The target was a cold shock protein from Halobacteria.

Target sequence: MAKGTVDFFNDTGGYGFIETEDADDDVFFHMEDIGGPDLEEGQELEFEIEQAPKGPRATNVERL

Starting antibody Fv, with VH and VL each numbered sequentially: VH: EVQLVESGGGLVQPGGSLRLSCAASGFTFYDYEIDWVRQAPGKGLEWVADVNDKENLSIYNQRFKGRFTLSVDRSKNTLYLQMNSLRAEDTAVYYCARENSEDPRFEYWGQGTLVTVSS VL: DIQMTQSPSSLSASVGDRVTITCKASQDIDTKLAWYQQKPGKAPKLLIYSASTLQTGVPSRFSGSGSGTDFTLTISSLQPEDFATYYCQQLGSWILTFGQGTKVEIK

Modelled complex:
């Protein structure tokens, strides 16, 4: 399980990026994979990293 | 036969809005990612945004600061690009293109539609 | 965002010349790179994807190579119909980017 913080997200587009020391690139996430309301930049997350065709993607995402 | 046809371009004043259409035939948007790419006169290609209709996901070039929005009308097999708060630098030919999910590439392109933003 | 830098910006060549165009990514994109040809007033046309895979219907004089950050498009023997502008594109990120283009002109 990796840890990181929300660096950027786009409510209209339904996605964001996680900044983490566990990957060289920011890790993509789909907002549907994160439960709960009112996501904020800097939210701490725990997740697994899956390599997708366009780069690393977070799975099993949980708010900390 | 795969085809993409852009429309809705024209002359608009700065600060105005315009909605572009990308009508597809020979495939359904649900099965593919569709992209908008623009090209200012005499300039290079600039990626604008894409939609993955299956995943309900639209990703935008942040350079446009939320001024552009994608939507899909599945009944018309048509992708829309809503452009707001237009500026002179948005003057370009706007293309839509189909992106392959496996081995990503833009295999099919429309002919483009010209947007001119001028006072 | 991943920046894509093409070299040269333009070149002059004669029919029959070997032409080489390079593209450099600001970070590793594996082989997630495509090459396009564009003629004036026309939409871009896909030539090569996955860095080195020739698109169906594209002449074999076109080839691509590279991985990571450094990529090359080669035209082994330039033909009259190859005078155009060429673009690389990275698709190894969620945010896609093109190189600035390389114009190939008749000498």
């Amino acid at each position: 399980m990796a840890k990181g913080t929300v660096d950027f997200f786009n409510d209209t587009g339904g996605y964001g990026f996680i900044e983490t020391e566990d990957a060289d690139d920011d890790v993509f996430f789909h907002m549907e994979d994160i439960g709960g309301p009112d996501l904020e930049e800097g939210q701490e997350l725990e997740f697994e990293i899956e390599q997708a065709p366009k780069g690393p993607r977070a799975t099993n995402v949980e708010r900390l | 036969e795969v085809q993409l046809v852009e429309s809705g371009g024209g002359l608009v004043q700065p600060g105005g809005s315009l909605r572009l259409s990308c009508a597809a035939s020979g495939f359904t948007f649900y099965d593919y990612e569709i992209d908008w790419v623009r090209q200012a006169p005499g300039k290079g290609l600039e990626w604008v945004a894409d939609v993955n209709d299956k995943e309900n996901l639209s990703i935008y070039n942040q350079r446009f600061k939320g001024r552009f929005t994608l939507s899909v009308d599945r009944s018309k097999n048509t992708l829309y690009l809503q452009m707001n708060s237009l500026r002179a630098e948005d003057t370009a030919v706007y293309y839509c293109a189909r992106e392959n999910s496996e081995d990503p590439r833009f295999e099919y392109w429309g002919q483009g539609t010209l947007v001119t933003v001028s006072s | 965002d991943i920046q894509m830098t093409q070299s040269p910006s333009s070149l002059s060549a004669s029919v029959g010349d070997r032409v080489t165009i390079t593209c450099k990514a600001s970070q590793d994109i594996d082989t997630k790179l495509a090459w396009y040809q564009q003629k004036p007033g026309k939409a871009p046309k896909l030539l090569i994807y996955s860095a080195s895979t020739l698109q169906t219907g594209v002449p074999s004089r076109f080839s691509g190579s590279g991985s990571g950050t450094d990529f090359t498009l080669t035209i082994s023997s330039l033909q009259p119909e190859d005078f155009a502008t060429y673009y690389c594109q990275q698709l190894g990120s969620w945010i896609l980017t093109f190189g600035q283009g390389t114009k190939v002109e008749i000498k």

All structures and outcomes described here were predicted by a model, and none was verified by measurement.

The first step changed VH glutamate 99 to aspartate, and predicted binding was essentially unchanged. In CDR-H3, Glu99 had formed a salt bridge with the target's Lys54, and aspartate, one carbon shorter, still reached it. Elsewhere, VL Trp94 gained contact with target Gly55, while VL Gln27 lost a hydrogen bond to target Asp25. The starting design remained the baseline.

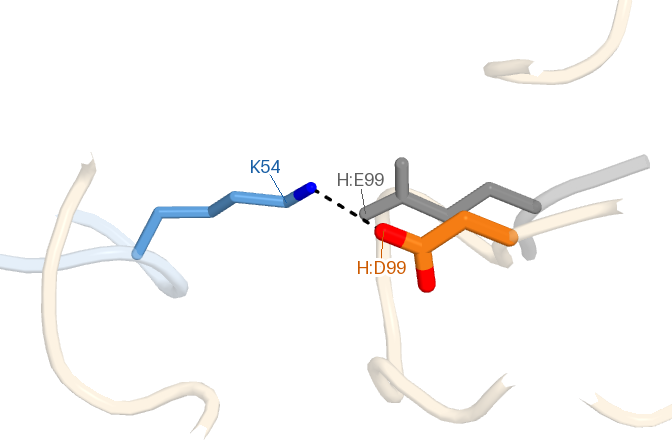
VH glutamate 99 to aspartate beside target Lys54, with the old side chain in gray, the new one in orange and the target in blue. Dashes in these pictures mark polar contacts in a single prediction; the text goes by what most predictions agree on, which may be fewer bonds.

With VH serine 101 changed to aspartate, the binder was predicted to hold the target about as firmly. This CDR-H3 serine had only grazed target Pro53, and the aspartate found no lasting partner for its charge. VH Tyr60 settled against target Gly13, but the change was not kept.

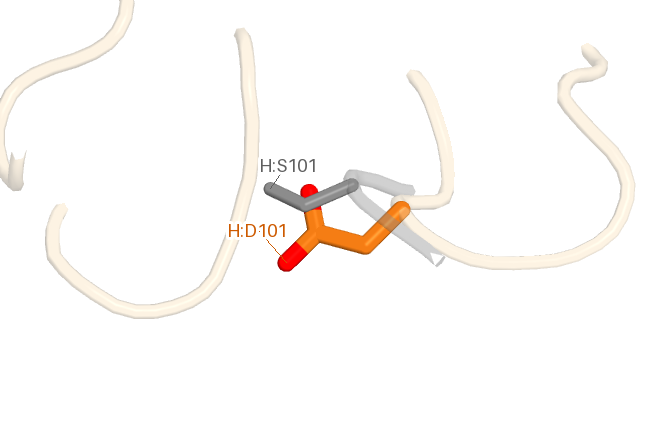
VH serine 101 to aspartate, with no target residue near enough to draw.

Next came VH isoleucine 59 to serine, which hurt predicted binding. Ile59, in CDR-H2, had rested against the target's Tyr15 and Phe28, and with serine there the complex could not be modelled reliably. A small polar side chain probably could not cover those aromatic rings as a branched hydrocarbon had. Isoleucine stayed.

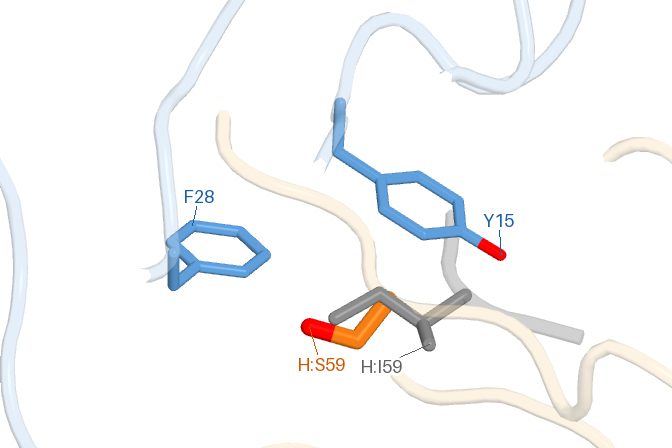
VH isoleucine 59 to serine, with target Tyr15 and Phe28.

A variant combining VH serine 101 to alanine with VL serine 93 to lysine seemed, in the model, no different as a binder. Ala101 still only brushed target Pro53. In CDR-L3, Lys93 kept serine's backbone hydrogen bond to target Lys54 and added a salt bridge to target Asp25, while VL Gln27 lost its bond to that aspartate. One polar contact may simply have replaced another. Neither change was carried forward.

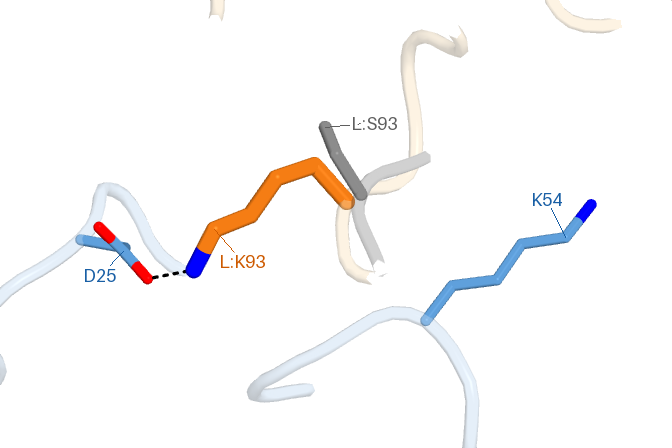
VL serine 93 to lysine, with target Asp25 and Lys54.

After VH glutamate 33 to tyrosine and VL serine 93 to aspartate, computed binding stayed about the same. In CDR-H1, position 33 exchanged a salt bridge with target Lys54 for packing against it, a reminder that lysine offers a hydrocarbon stem as well as a charged tip. VL Asp93 lost the backbone bond to that lysine, and VH Tyr60 gained contact with target Gly13. The separate effects could not be untangled, and the baseline stood.

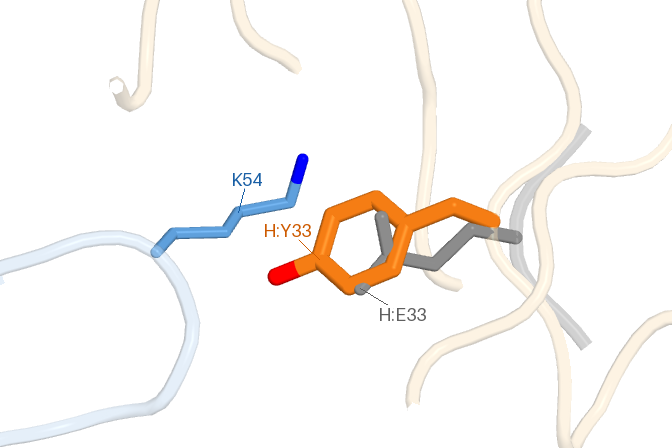
VH glutamate 33 to tyrosine, with target Lys54.

With VH serine 101 changed to proline, the modelled grip on the target was about as firm as before. Proline restricts the backbone, yet it made the same glancing contact with target Pro53 as serine had. It was not adopted.

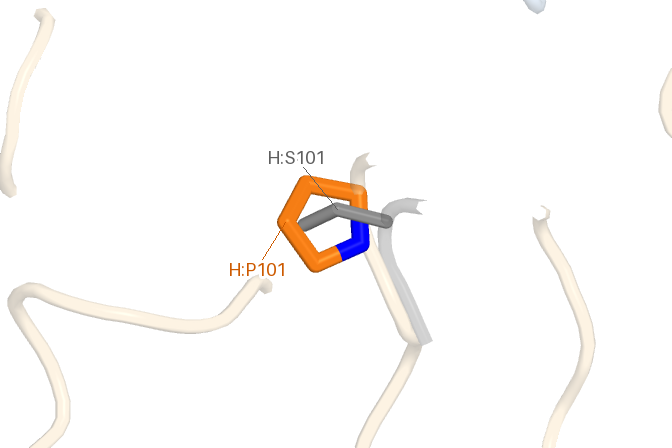
VH serine 101 to proline, with no target residue close enough to show.

The next step took VL aspartate 30 to tyrosine and made no real difference to predicted binding. Neither residue at this CDR-L1 position touched the target consistently, so the new ring presumably had nothing to lie against. Aspartate was retained.

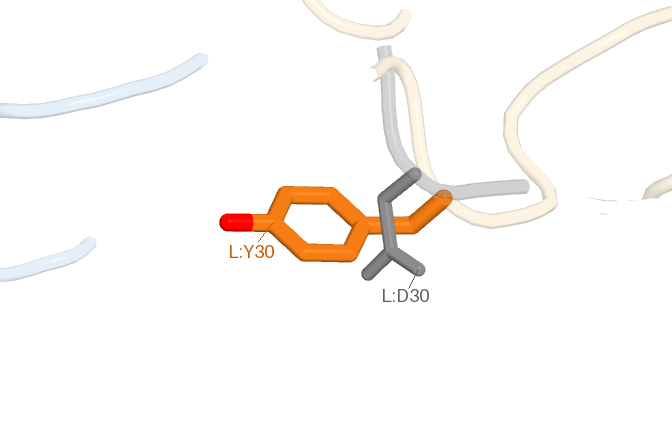
VL aspartate 30 to tyrosine, with no target residue within drawing range.

Modelled on its own, VH serine 101 to alanine gave a binder seemingly on a par with the baseline. The faint contact with target Pro53 persisted, and VH Tyr60 again met target Gly13. With aspartate, proline and alanine all tolerated, this side chain appeared to contribute little, and serine stayed.

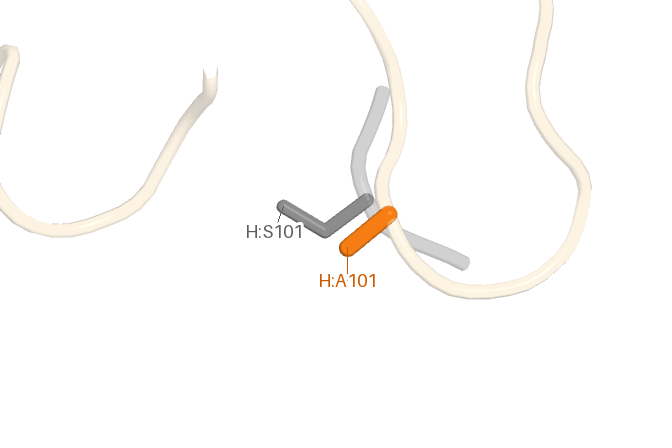
VH serine 101 to alanine, with no target residue near enough to appear.

Predicted binding after VL serine 93 to tryptophan improved. Serine's backbone bond to target Lys54 gave way to packing against target Phe17 and Asp25. The neighbouring VL Trp94 now hydrogen-bonded to the Lys54 backbone, VH Asn56 bonded to target Glu32, and VH Tyr60 touched target Gly13, although VL Gln27 let go of Asp25. The broad indole ring probably helped by reaching an aromatic surface that serine, lysine and aspartate had not engaged. This design became the baseline.

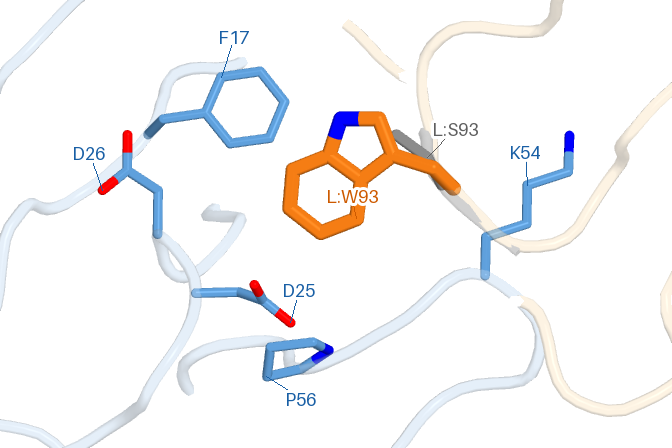
VL serine 93 to tryptophan, with target Phe17, Asp25, Asp26, Lys54 and Pro56.

With VL lysine 32 changed to isoleucine, the binder was expected to hold the target less firmly. The CDR-L1 lysine had donated a hydrogen bond to the backbone of target Pro53, which isoleucine's shorter, nonpolar side chain could not do. VL Trp94 also lost its bond to the backbone of target Lys54. Those losses plausibly loosened the hold on this target loop, and the change was dropped.

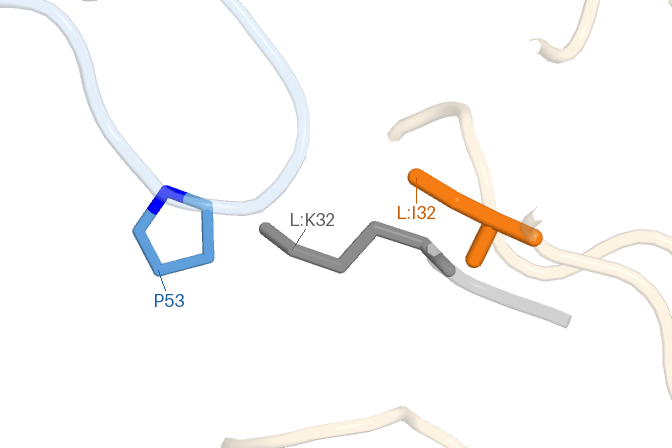
VL lysine 32 to isoleucine, with target Pro53.

Then came VH serine 58 to glycine together with VH isoleucine 59 to tyrosine. The pair badly hurt predicted binding and left no dependable model of the complex. Ser58 had made a backbone-to-backbone hydrogen bond with target Gly13, while Ile59 had covered target Tyr15 and Phe28. Glycine may have made CDR-H2 too flexible, or tyrosine may have crowded the rings, but neither could be singled out. Both were discarded.

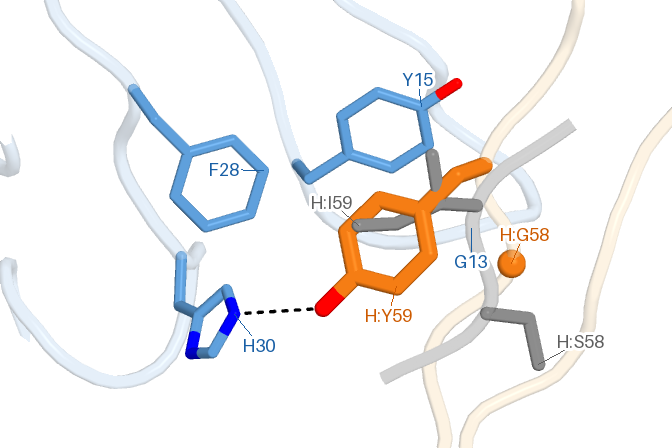
VH serine 58 to glycine and isoleucine 59 to tyrosine, with target Gly13, Tyr15, Phe28 and His30.

The variant carrying VH asparagine 56 to arginine and VH serine 58 to arginine emerged from the model as a stronger binder. Arg56 turned a hydrogen bond with target Glu32 into a salt bridge. Arg58 preserved the bond to target Gly13, which needed only backbone atoms. VH Tyr60 lost contact with Gly13, and VL Trp94 lost its bond to the backbone of target Lys54. The new charge pairing was a plausible source of the gain, though neither arginine was tested alone. Both entered the baseline.

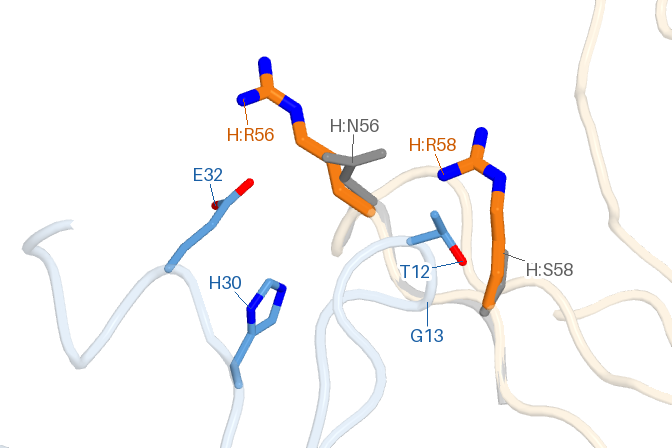
VH asparagine 56 and serine 58 each to arginine, with target Thr12, Gly13, His30 and Glu32.

Following VH glutamate 33 to tryptophan, computed binding improved. The ring lay against target Lys54 in place of a salt bridge, a trade perhaps affordable because VH Asp50 and Glu99 still paired with the charge. VL Trp94 gave up target Ala52 but gained contact with Gly55 and hydrogen bonds to the backbones of Lys54 and Pro56. Tyrosine at VH 33 had also packed on the lysine without a net gain, so the larger ring may have mattered, although that earlier design differed elsewhere too. Trp33 was carried forward.

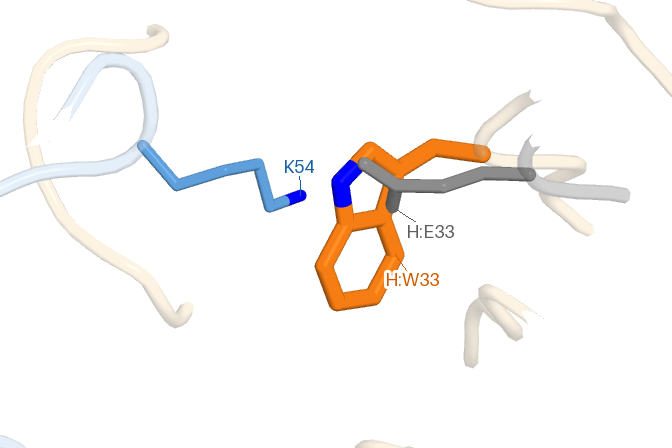
VH glutamate 33 to tryptophan, with target Lys54.

With VH tryptophan 33 to tyrosine and VH leucine 57 to tyrosine, the predicted hold on the target was far weaker, and the binder could not be placed with any certainty. Trp33 had leaned on target Lys54, and Leu57, in CDR-H2, had nestled among target Gly14, Tyr15, Phe28 and His30. Because Tyr33 had been tolerated in another setting, crowding at position 57 seemed the likelier cause, though this step did not isolate it. The baseline was kept.

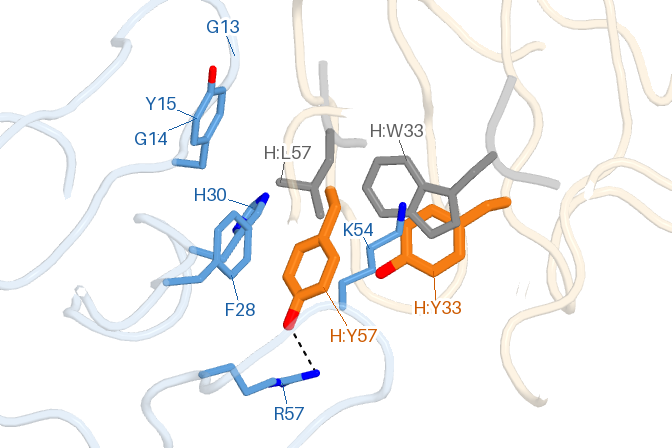
VH tryptophan 33 and leucine 57 each to tyrosine, with target Gly13, Gly14, Tyr15, Phe28, His30, Lys54 and Arg57.

The following step, VL glycine 92 to phenylalanine, hurt predicted binding. Despite its size, the new CDR-L3 residue only skimmed target Lys54, Gly55 and Pro56, as glycine had, and VL Lys32 lost its bond to the backbone of target Pro53. The ring may have disturbed its surroundings while adding no useful packing. Glycine remained.

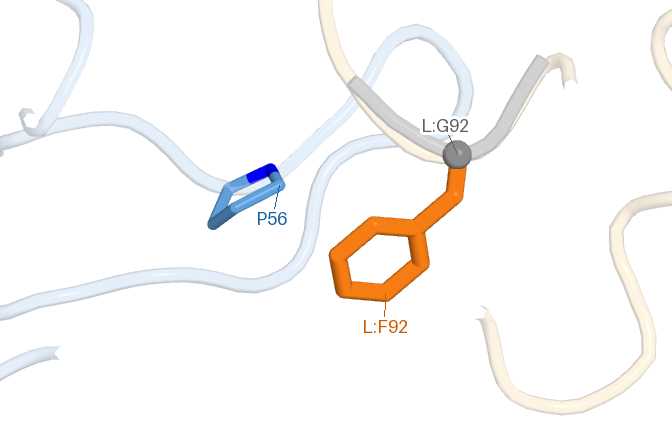
VL glycine 92 to phenylalanine, with target Pro56.

The VL leucine 96 to tryptophan variant, modelled with the target, appeared to be a stronger binder. This CDR-L3 leucine had scarcely reached target Lys54, whereas tryptophan pressed against it, and VH Pro104 came to rest on target Pro53. VL Lys32 again lost its bond to Pro53, but here the added packing seemingly outweighed the loss. The change was kept.

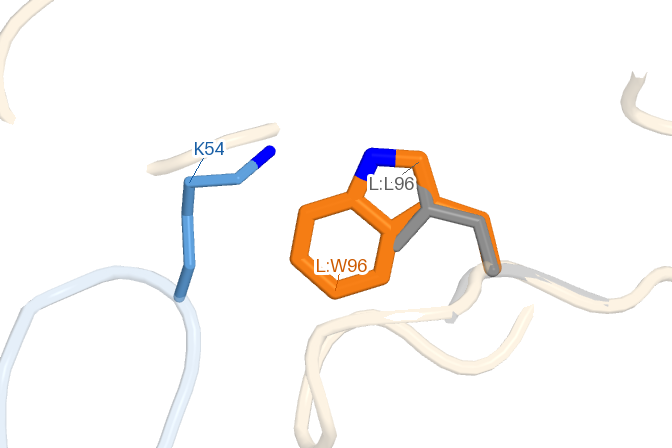
VL leucine 96 to tryptophan, with target Lys54.

The best design overall carried VH Trp33, Arg56 and Arg58 with VL Trp93 and Trp96. Its interface was modelled with confidence, and it was predicted to bind far better than the starting antibody.

Final sequence: VH: EVQLVESGGGLVQPGGSLRLSCAASGFTFYDYWIDWVRQAPGKGLEWVADVNDKERLRIYNQRFKGRFTLSVDRSKNTLYLQMNSLRAEDTAVYYCARENSEDPRFEYWGQGTLVTVSS VL: DIQMTQSPSSLSASVGDRVTITCKASQDIDTKLAWYQQKPGKAPKLLIYSASTLQTGVPSRFSGSGSGTDFTLTISSLQPEDFATYYCQQLGWWIWTFGQGTKVEIK

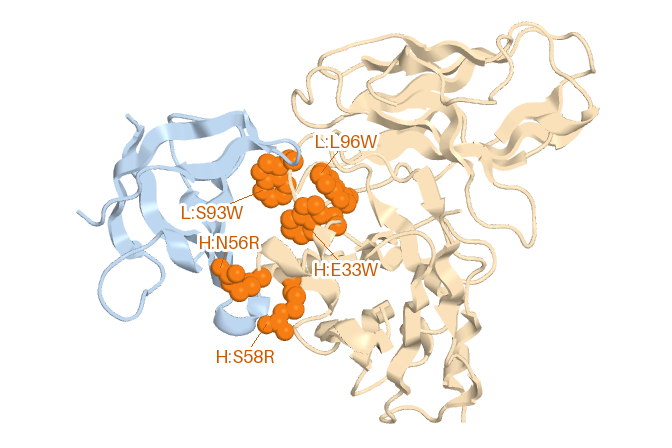
The whole final complex, with the target in pale blue, the binder in pale orange and the side chains that differ from the start as orange spheres.

Taken together, the predictions favoured a binder that surrounded the target's Lys54 with both acids and aromatic rings. VH Asp50 and Glu99 met its charge, with aspartate serving about as well at 99, while VH Trp33 and VL Trp94 and Trp96 lay against it. They also favoured covering the target's aromatic face, with tryptophans at VL 93 and 94 over Phe17 and medium-sized aliphatic side chains at VH 57 and 59 over Tyr15 and Phe28. Alongside these, the preferred design placed a positive charge at VH 56 opposite target Glu32 and kept the backbone of VH 58 bonded to target Gly13.

The changes tried at VH 101 and VL 30, which hardly met the target, offered no predicted benefit. The predictions argued against a bulky ring at VL 92, against trading VL Lys32 for a nonpolar residue and, above all, against disturbing VH 57 to 59, where every variant that replaced the leucine or isoleucine, alone or with another change, fared worse.